Researcher: The target is nicotinamide-nucleotide amidase from Actinomycetospora: MDEPVNEEPEQLAQEISEGASRDGRRIAVVESLTGGLVSSDLAAASGSSEWFRGGVVAYDRTTKHGVLKVPDGPVVAEPAVRAMAENAAEMFGADVVVAVSGAGGPDPQDDQPPGTVWFAVSDHGRTDAWVKQFPGDPPDVLKATRIEALHTLREHTAASHAQG

The starting minibinder is: IRIDPSPKGGRVRVPLMGKERILSARKASEDEDVYFLFLNTLSGKLLMEADFRSEDALQRFIDRYEELIQ

Backbone model:
């Protein structure tokens, strides 16, 4: 039962809620191309008021540069998503933040073809980043990005960092 | 920066990267502890939105934003 799309986001979000609530983790997200879908999935989980600090959807590159302190240069890039995740962790007071920045299409962005999405996760001050090239049309790219973000949060809420 | 976070909401003009913007906030409803923050151009183009699960979280974000525009 690996890929029922509508059920998987809901199931992932509920697993995240269970882990975050038990461990006392505070979670936030920074979205661009996904337009708030990840935040909505998390908010819909039972108990989300206990751990979900909120989310940001950055529609414009000046928001990424001016609010999230993304360095001058491309926003679909590793330094950009690292900055997004790290600065949002500070701004929300969150322990775990996932950030996504990508070229959802139909046009390229920052010389990246459609379907290129950078991810970062900041977890208690440790940041990892990676890139994926997703196939398909913009809705396909958004769906895949949404799932990757939720899967990342599930991985980072399964570990018992805050539990004694 | 103070913005009325009631369901009616409030707004202020703020600078961002040398341009004037509108920062606004509101509670989702009287019965929901969900708060929204929006950043728009003067003409109304949405640049950023954020949601928060408490008034404290909203105000913390606003305070951090204020530090950034100093």
């Amino acid at each position: 039962m690996d890929e029922p799309v509508n059920e998987e986001p809901e199931q992932l979000a509920q697993e995240i809620s269970e882990g975050a609530s038990r461990d006392g983790r505070r979670i936030a997200v920074v979205e661009s191309l996904t337009g708030g879908l990840v935040s909505s999935d998390l908010a819909a989980a039972s108990g989300s008021s206990e751990w979900f600090r909120g989310g940001v959807v950055a529609y414009d590159r000046t928001t990424k540069h001016g609010v999230l302190k993304v360095p001058d240069g491309p926003v679909v890039a590793e330094p950009a998503v690292r900055a997004m995740a790290e600065n949002a962790a500070e701004m929300f007071g969150a322990d775990v933040v996932v950030a996504v920045s990508g070229a959802g299409g139909p046009d390229p962005q920052d010389d990246q073809p459609p379907g290129t999405v950078w991810f970062a996760v900041s977890d208690h001050g440790r940041t990892d980043a990676w890139v994926k090239q997703f196939p398909g049309d913009p809705p396909d790219v958004l769906k895949a990005t949404r799932i990757e973000a939720l899967h990342t949060l599930r991985e980072h809420t399964a570990a018992s960092h805050a539990q004694g | 920066i103070r913005i009325d976070p009631s369901p009616k909401g409030g707004r202020v003009r703020v600078p961002l990267m040398g341009k004037e913007r509108i920062l606004s906030a509101r509670k989702a409803s009287e019965d929901e502890d969900v708060y929204f923050l929006f950043l728009n151009t003067l003409s109304g183009k949405l640049l950023m939105e954020a949601d928060f699960r408490s008034e404290d979280a909203l105000q913390r974000f606003i305070d951090r934003y204020e530090e950034l525009i100093q």

Modeller: Every structure and every effect on binding described here comes from computation, not experiment.

Researcher: What happens to binding with the binder swaps L16M, R53Q, F61Y and L68E?

Modeller: It is predicted to go down, so the starting design remains the current lead. In the lead, binder Leu16 rests on target Gly66 and Val67, binder Arg53 on target Phe52, and binder Phe61 and Leu68 around target Met91. The variant has no reliable pose, so the blame can't be assigned.

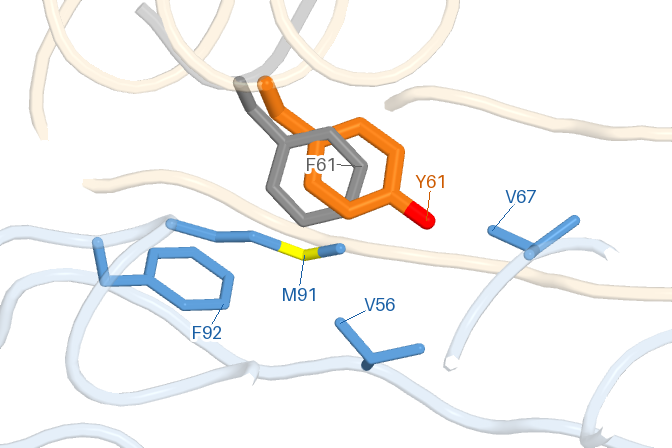
F61Y near target Val56, Val67, Met91 and Phe92, with the old side chain gray, the new one orange and target residues blue. In every panel, a dashed line is a polar contact in that particular model; the text counts only contacts that most of the models share.

Researcher: Suppose I claim G9K binds better than the current lead. Do you agree?

Modeller: I disagree; it is predicted to be about equal and isn't kept. Neither glycine nor lysine in this binder loop makes lasting contact with the target.

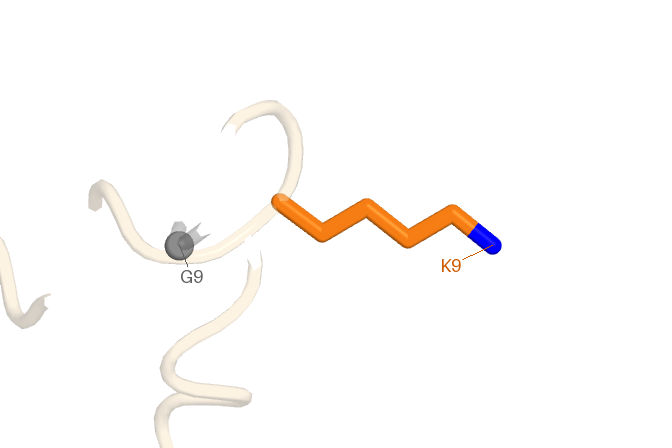
G9K, with the old binder laid onto the new pose and no target residue close enough to draw.

Researcher: What is the expected affinity change for R60Y?

Modeller: A large predicted increase, making this the current lead. Arg60, on the binder's helix, sits near target Arg53, positive against positive. Tyrosine instead lies against target Met91, Phe92 and Gly93, so it probably both relieves repulsion and covers a greasy patch. Binder Arg53 also gains hydrogen bonds to target Ser48 and the Ala43 backbone.

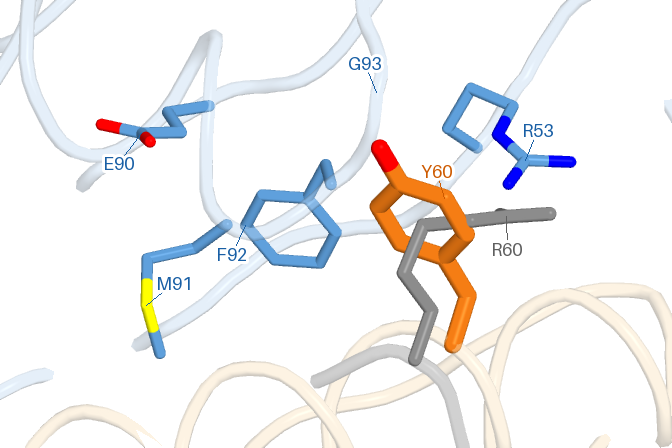
R60Y with target Arg53, Met91, Phe92 and Gly93.

Researcher: Would L68W hurt the binder's grip?

Modeller: Yes, it weakens predicted binding, so leucine stays. Near the end of the binder's helix, Leu68 touches target Val67, Lys69 and Met91. Tryptophan adds contact with target Asn87 and a backbone hydrogen bond to Lys69, but loses Val67, suggesting the bulky ring fits less well.

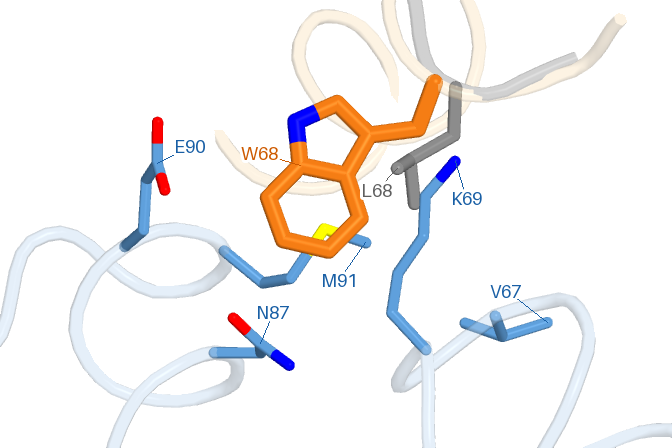
L68W with target Val67, Lys69, Asn87 and Met91.

Researcher: Does L16Y bind more tightly than the current lead?

Modeller: No, modelled binding is far weaker, and the swap is dropped. On the binder's first strand, tyrosine keeps leucine's contacts with target Gly66 and Val67 and adds hydrogen bonds to the backbone of target Thr62 and Thr63. Those contacts don't explain the loss.

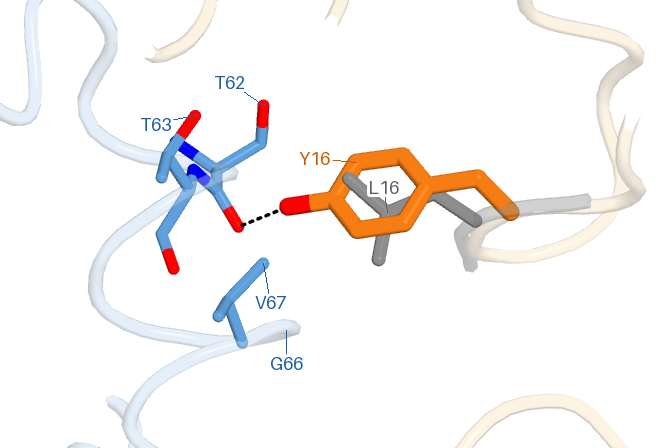
L16Y with target Thr62, Thr63, Gly66 and Val67.

Researcher: What happens with L46K, F52L, R53P and Y65W together?

Modeller: Predicted binding falls steeply, so none is kept. Binder positions 46, 52 and 65 retain their partners, but proline lacks the hydrogen bonds that binder Arg53 makes to target Ala43 and Ser48. Binder Asp51 also loses its bond to target Ser39. Either loss could matter, though the round isolates no swap.

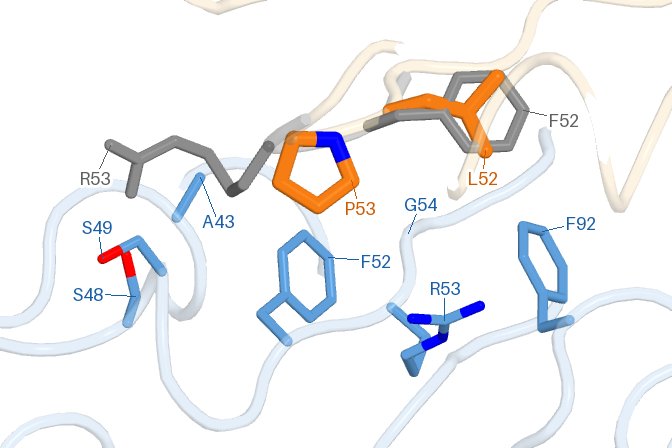
R53P and F52L with target Ala43, Ser48, Arg53 and Phe92.

Researcher: Say A50I, F52W, R53S and R64K make a better binder. Agree or disagree?

Modeller: Disagree; the prediction is about equal, and the lead stands. Binder Trp52 leaves target Phe92 for Ser39, Ala43 and Phe52, while binder Ile50 takes over at Phe92. Binder Ser53 hydrogen-bonds to the backbone of target Arg53, which also gains a salt bridge from binder Asp56. The new contacts may offset those lost.

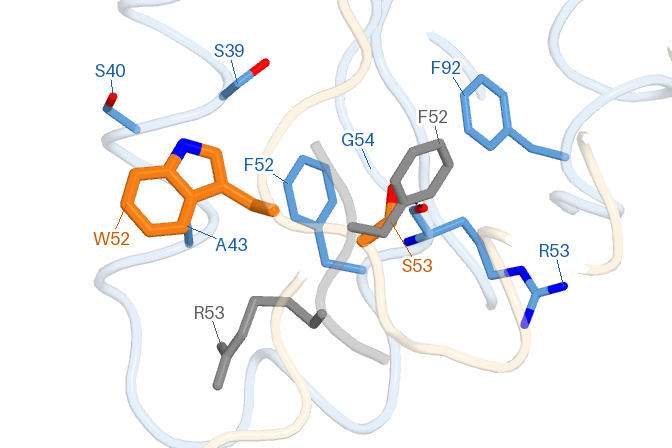
R53S and F52W with target Ser39, Ala43, Phe52, Arg53 and Phe92.

Researcher: How should affinity change with L16I and F52G?

Modeller: A large decrease is predicted, with no trustworthy pose, so both are discarded. Glycine removes the binder ring that meets target Phe92 and may loosen its strand. Isoleucine changes the shape offered to target Gly66 and Val67, so either swap could contribute.

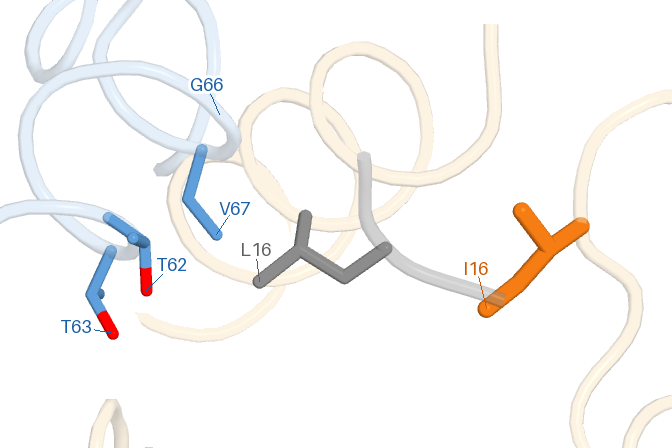
L16I laid onto the earlier design's pose, near target Gly66 and Val67.

Researcher: Would F52Y alone hurt the grip?

Modeller: Yes, it is expected to weaken binding greatly, so phenylalanine stays. Tyrosine adds only a hydroxyl to the ring that meets target Phe92. That polar tip may be hard to accommodate, but the pose is too uncertain to tell.

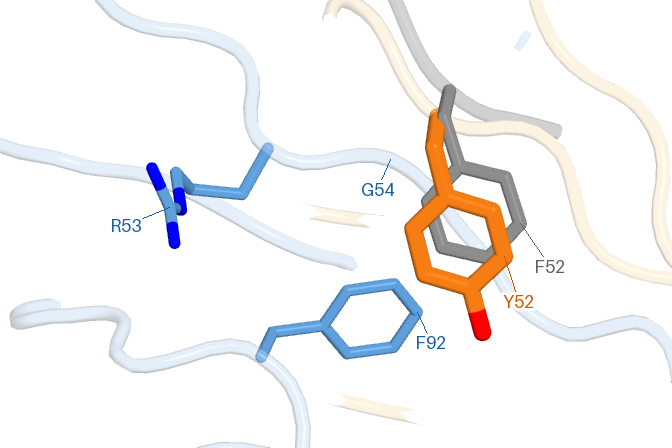
F52Y with target Arg53, Gly54 and Phe92.

Researcher: Does F52W alone bind more tightly than the lead?

Modeller: No, predicted binding is far weaker, and it is set aside. Tryptophan still touches target Phe92, but its binder neighbours Asp51 and Arg53 lose their hydrogen bonds to target Ser39, Ala43 and Ser48. The larger ring may displace them. It is tolerated alongside A50I, R53S and R64K, so its surroundings seem to matter.

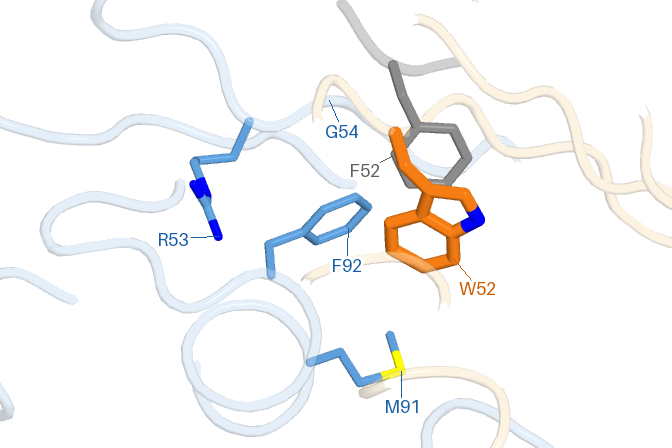
F52W with target Arg53, Gly54, Met91 and Phe92.

Researcher: What happens to binding with R64K and E66D?

Modeller: It is predicted to go up, and both join the current lead. Binder Lys64 rests on target Met91 as arginine does, and position 66 has no steady contact either way. Further along the helix, binder Leu68 shifts to target Glu90 and binder Ile69 reaches target Val67. The helix may settle better, but neither swap can be credited alone.

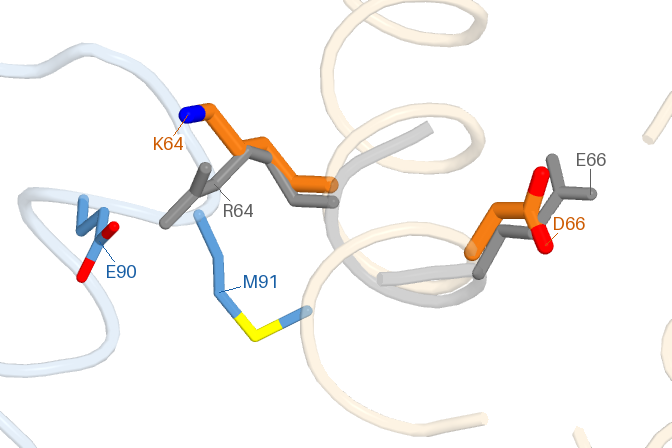
R64K and E66D with target Glu90 and Met91.

Researcher: Would you agree that L68V improves on that lead?

Modeller: I disagree; it is computed to bind worse and isn't kept. Valine trades leucine's contact with target Glu90 for Met91 and a backbone hydrogen bond to Lys69. Binder Tyr65 replaces Ile69 against target Val67. These exchanges offer no clear cause.

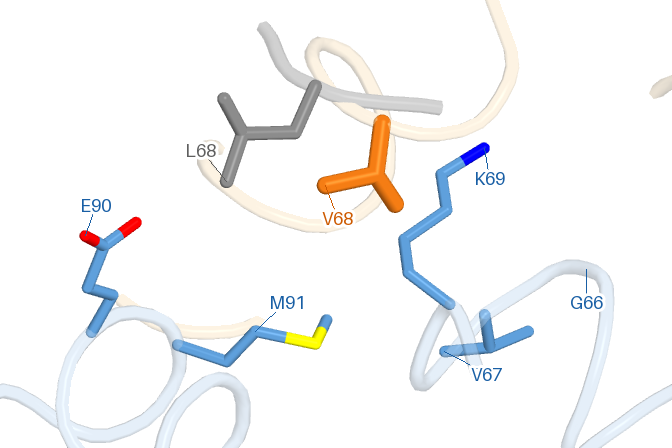
L68V with target Val67, Lys69, Glu90 and Met91.

Researcher: What affinity change is expected from E49R, F52Y, R53S and F61Y?

Modeller: A large predicted decrease, leaving the lead unchanged. Binder Glu49 normally pairs backbones with target Val57 and hydrogen-bonds to target Tyr59, but the variant can't be placed reliably. F52Y is very costly alone in an earlier lead and may be enough to explain this.

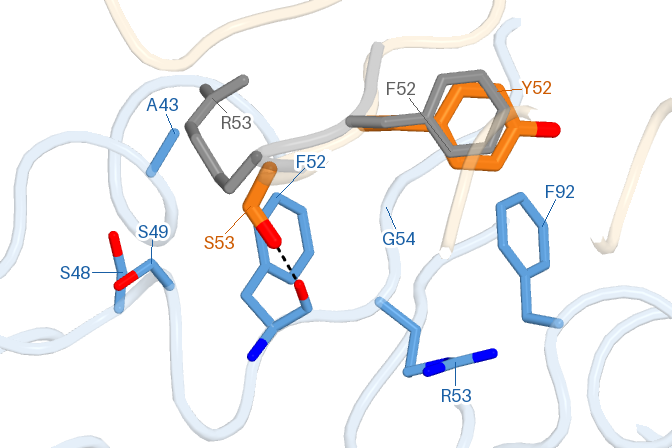
R53S and F52Y with target Ala43, Ser48, Ser49 and Phe92.

Researcher: Would A57H with Y65F hurt the grip?

Modeller: No, predicted binding holds steady, and the lead stays as it is. Binder His57 keeps alanine's contact with target Arg53 and adds a hydrogen bond to it. Binder Phe65 meets target Val67, where tyrosine meets Met91. Binder Leu16 and Ile69 lose touch with that valine, perhaps cancelling any gain.

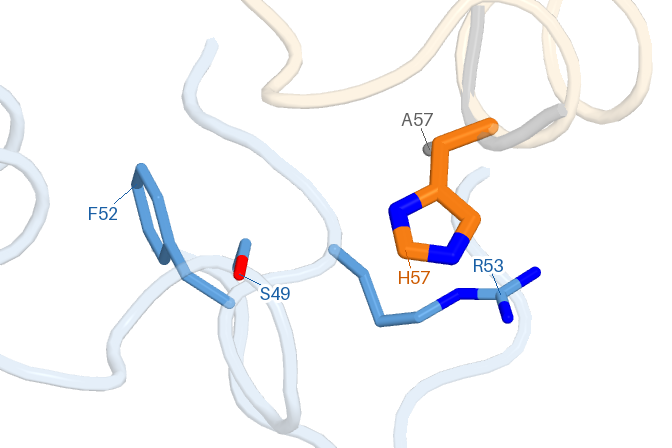
A57H with target Ser49, Phe52 and Arg53.

Researcher: Do D51I, A57H, Y65F and L68V together give tighter binding?

Modeller: Yes, modelled binding is tighter, and this becomes the current lead. Binder Ile51 gives up aspartate's hydrogen bond to target Ser39 but lies against target Phe52 and Gly55, keeping the backbone pairing. Binder His57 bonds to target Arg53 and the Phe52 backbone, while binder Phe65 and Val68 meet target Val67. The other swaps are neutral or harmful without D51I, which suggests it contributes, though possibly only in combination.

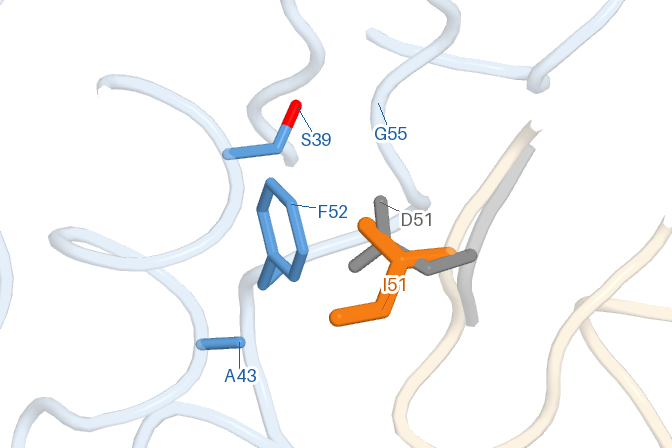
D51I with target Ser39, Ala43, Phe52 and Gly55.

Researcher: What happens with R21G, A50L, K64L and F65V?

Modeller: Predicted binding drops sharply, so none carries forward. In the lead, binder Ala50, Lys64 and Phe65 touch target Val56, Met91 and Val67 respectively, while binder Arg21 only grazes target Thr62. Altered packing or a less stable fold could be responsible, but there is no dependable pose to judge from.

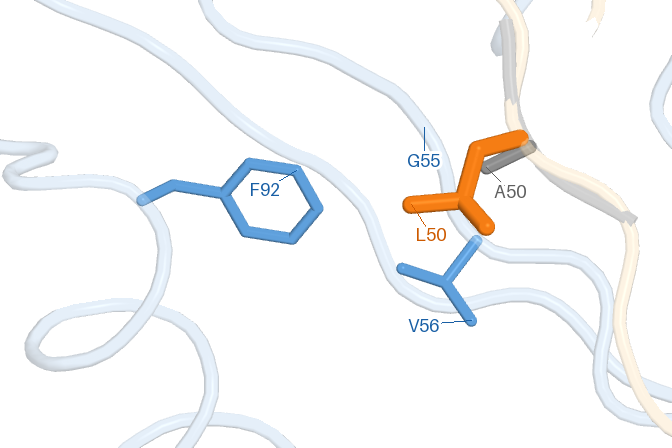
A50L with target Gly55, Val56 and Phe92.

Researcher: Suppose I claim L39K with L47I beats the lead.

Modeller: I disagree; it is predicted to bind far worse, with no settled pose, and is dropped. Binder Leu47 pairs backbones with target Tyr59 and Asp60, and binder Leu39 just brushes target Thr63. A charge at 39 or different branching at 47 might disturb that region.

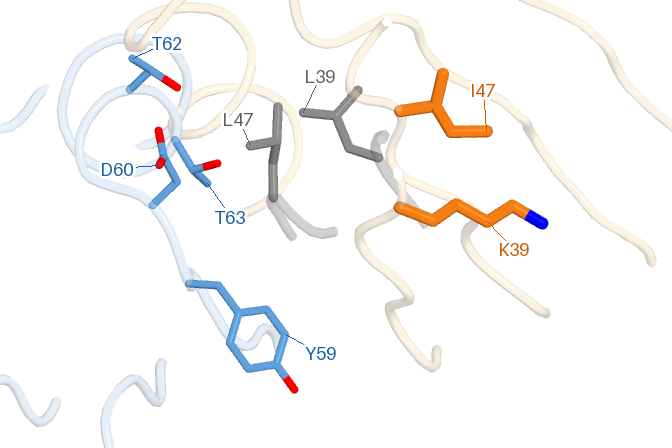
L47I and L39K laid onto the earlier design's pose, with target Tyr59, Asp60, Thr62 and Thr63.

Researcher: What is the expected affinity change for I1R, I51R, Y60H and V68A?

Modeller: None to speak of in the prediction, so the lead stands. Binder Arg1 makes no steady contact, and Arg51 and Ala68 preserve the backbone bonds to target Gly55 and Lys69. Binder His60 still touches target Phe92 and bonds to the backbone of target Glu90, which gains a salt bridge with binder Lys64. That may offset the bridge lost between binder Lys45 and target Asp60.

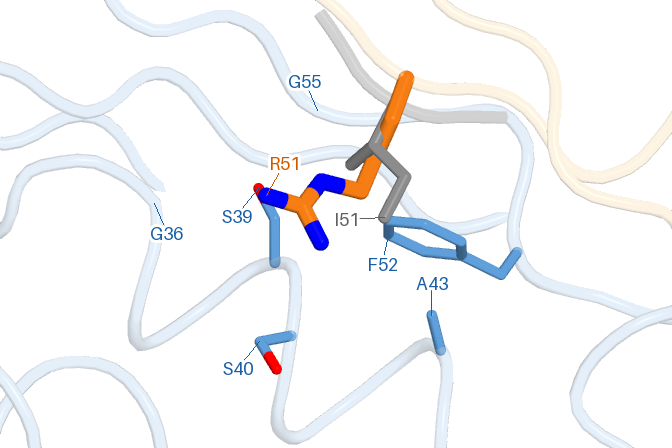
I51R with target Ser39, Phe52 and Gly55.

Researcher: Would L47F with R53Q hurt the grip?

Modeller: No, binding is expected to hold steady, and the pair isn't adopted. Binder Phe47 keeps leucine's backbone bonds and also reaches target Thr62. Binder Gln53 hydrogen-bonds to target Ala43, Ser48 and Ser49, suggesting that a neutral polar side chain can stand in for arginine.

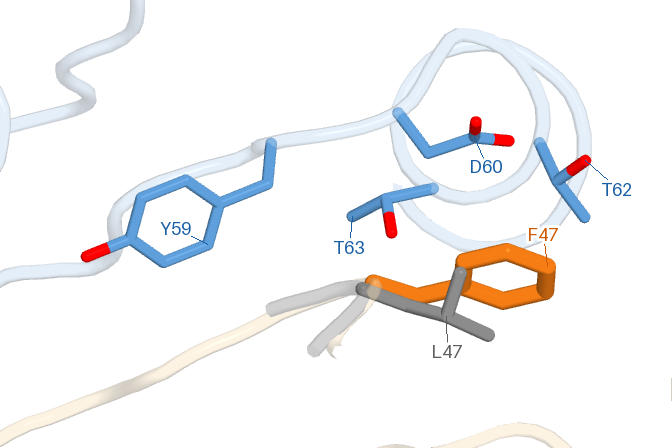
L47F with target Tyr59, Asp60, Thr62 and Thr63.

Researcher: Which design ranks best overall?

Modeller: The one carrying D51I, A57H, R60Y, R64K, Y65F, E66D and L68V, which has a confidently modelled interface and is predicted to bind far better than the start: IRIDPSPKGGRVRVPLMGKERILSARKASEDEDVYFLFLNTLSGKLLMEAIFRSEDHLQYFIDKFDEVIQ

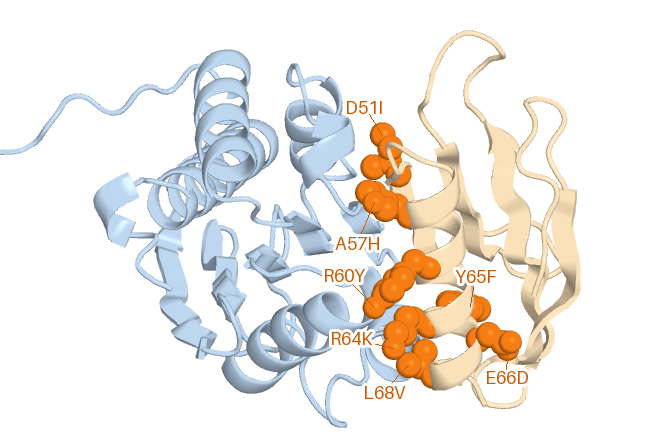
The final complex, with the target pale blue, the binder pale orange and side chains that differ from the start as orange spheres.

Researcher: What does this target want from a binder?

Modeller: The predictions favor a binder strand whose positions 47, 49 and 51 pair backbones with the target between Gly55 and Asp60, with some freedom in the side chains at 47 and 51. They favor binder Leu16 against target Gly66 and Val67, binder Phe52 against target Phe92, and a hydrogen-bonding residue at binder position 53. On the binder's helix, they favor aromatic rings at 60 and 61 over target Met91 and Phe92, with lysine at 64 alongside and nonpolar contact from 65 and 68 to target Val67.

They argue against arginine at binder position 60, close to target Arg53, and against tyrosine at binder position 16 or tryptophan at 68. Replacing binder Phe52 is especially risky: even tyrosine or tryptophan, swapped in alone, greatly weakens predicted binding.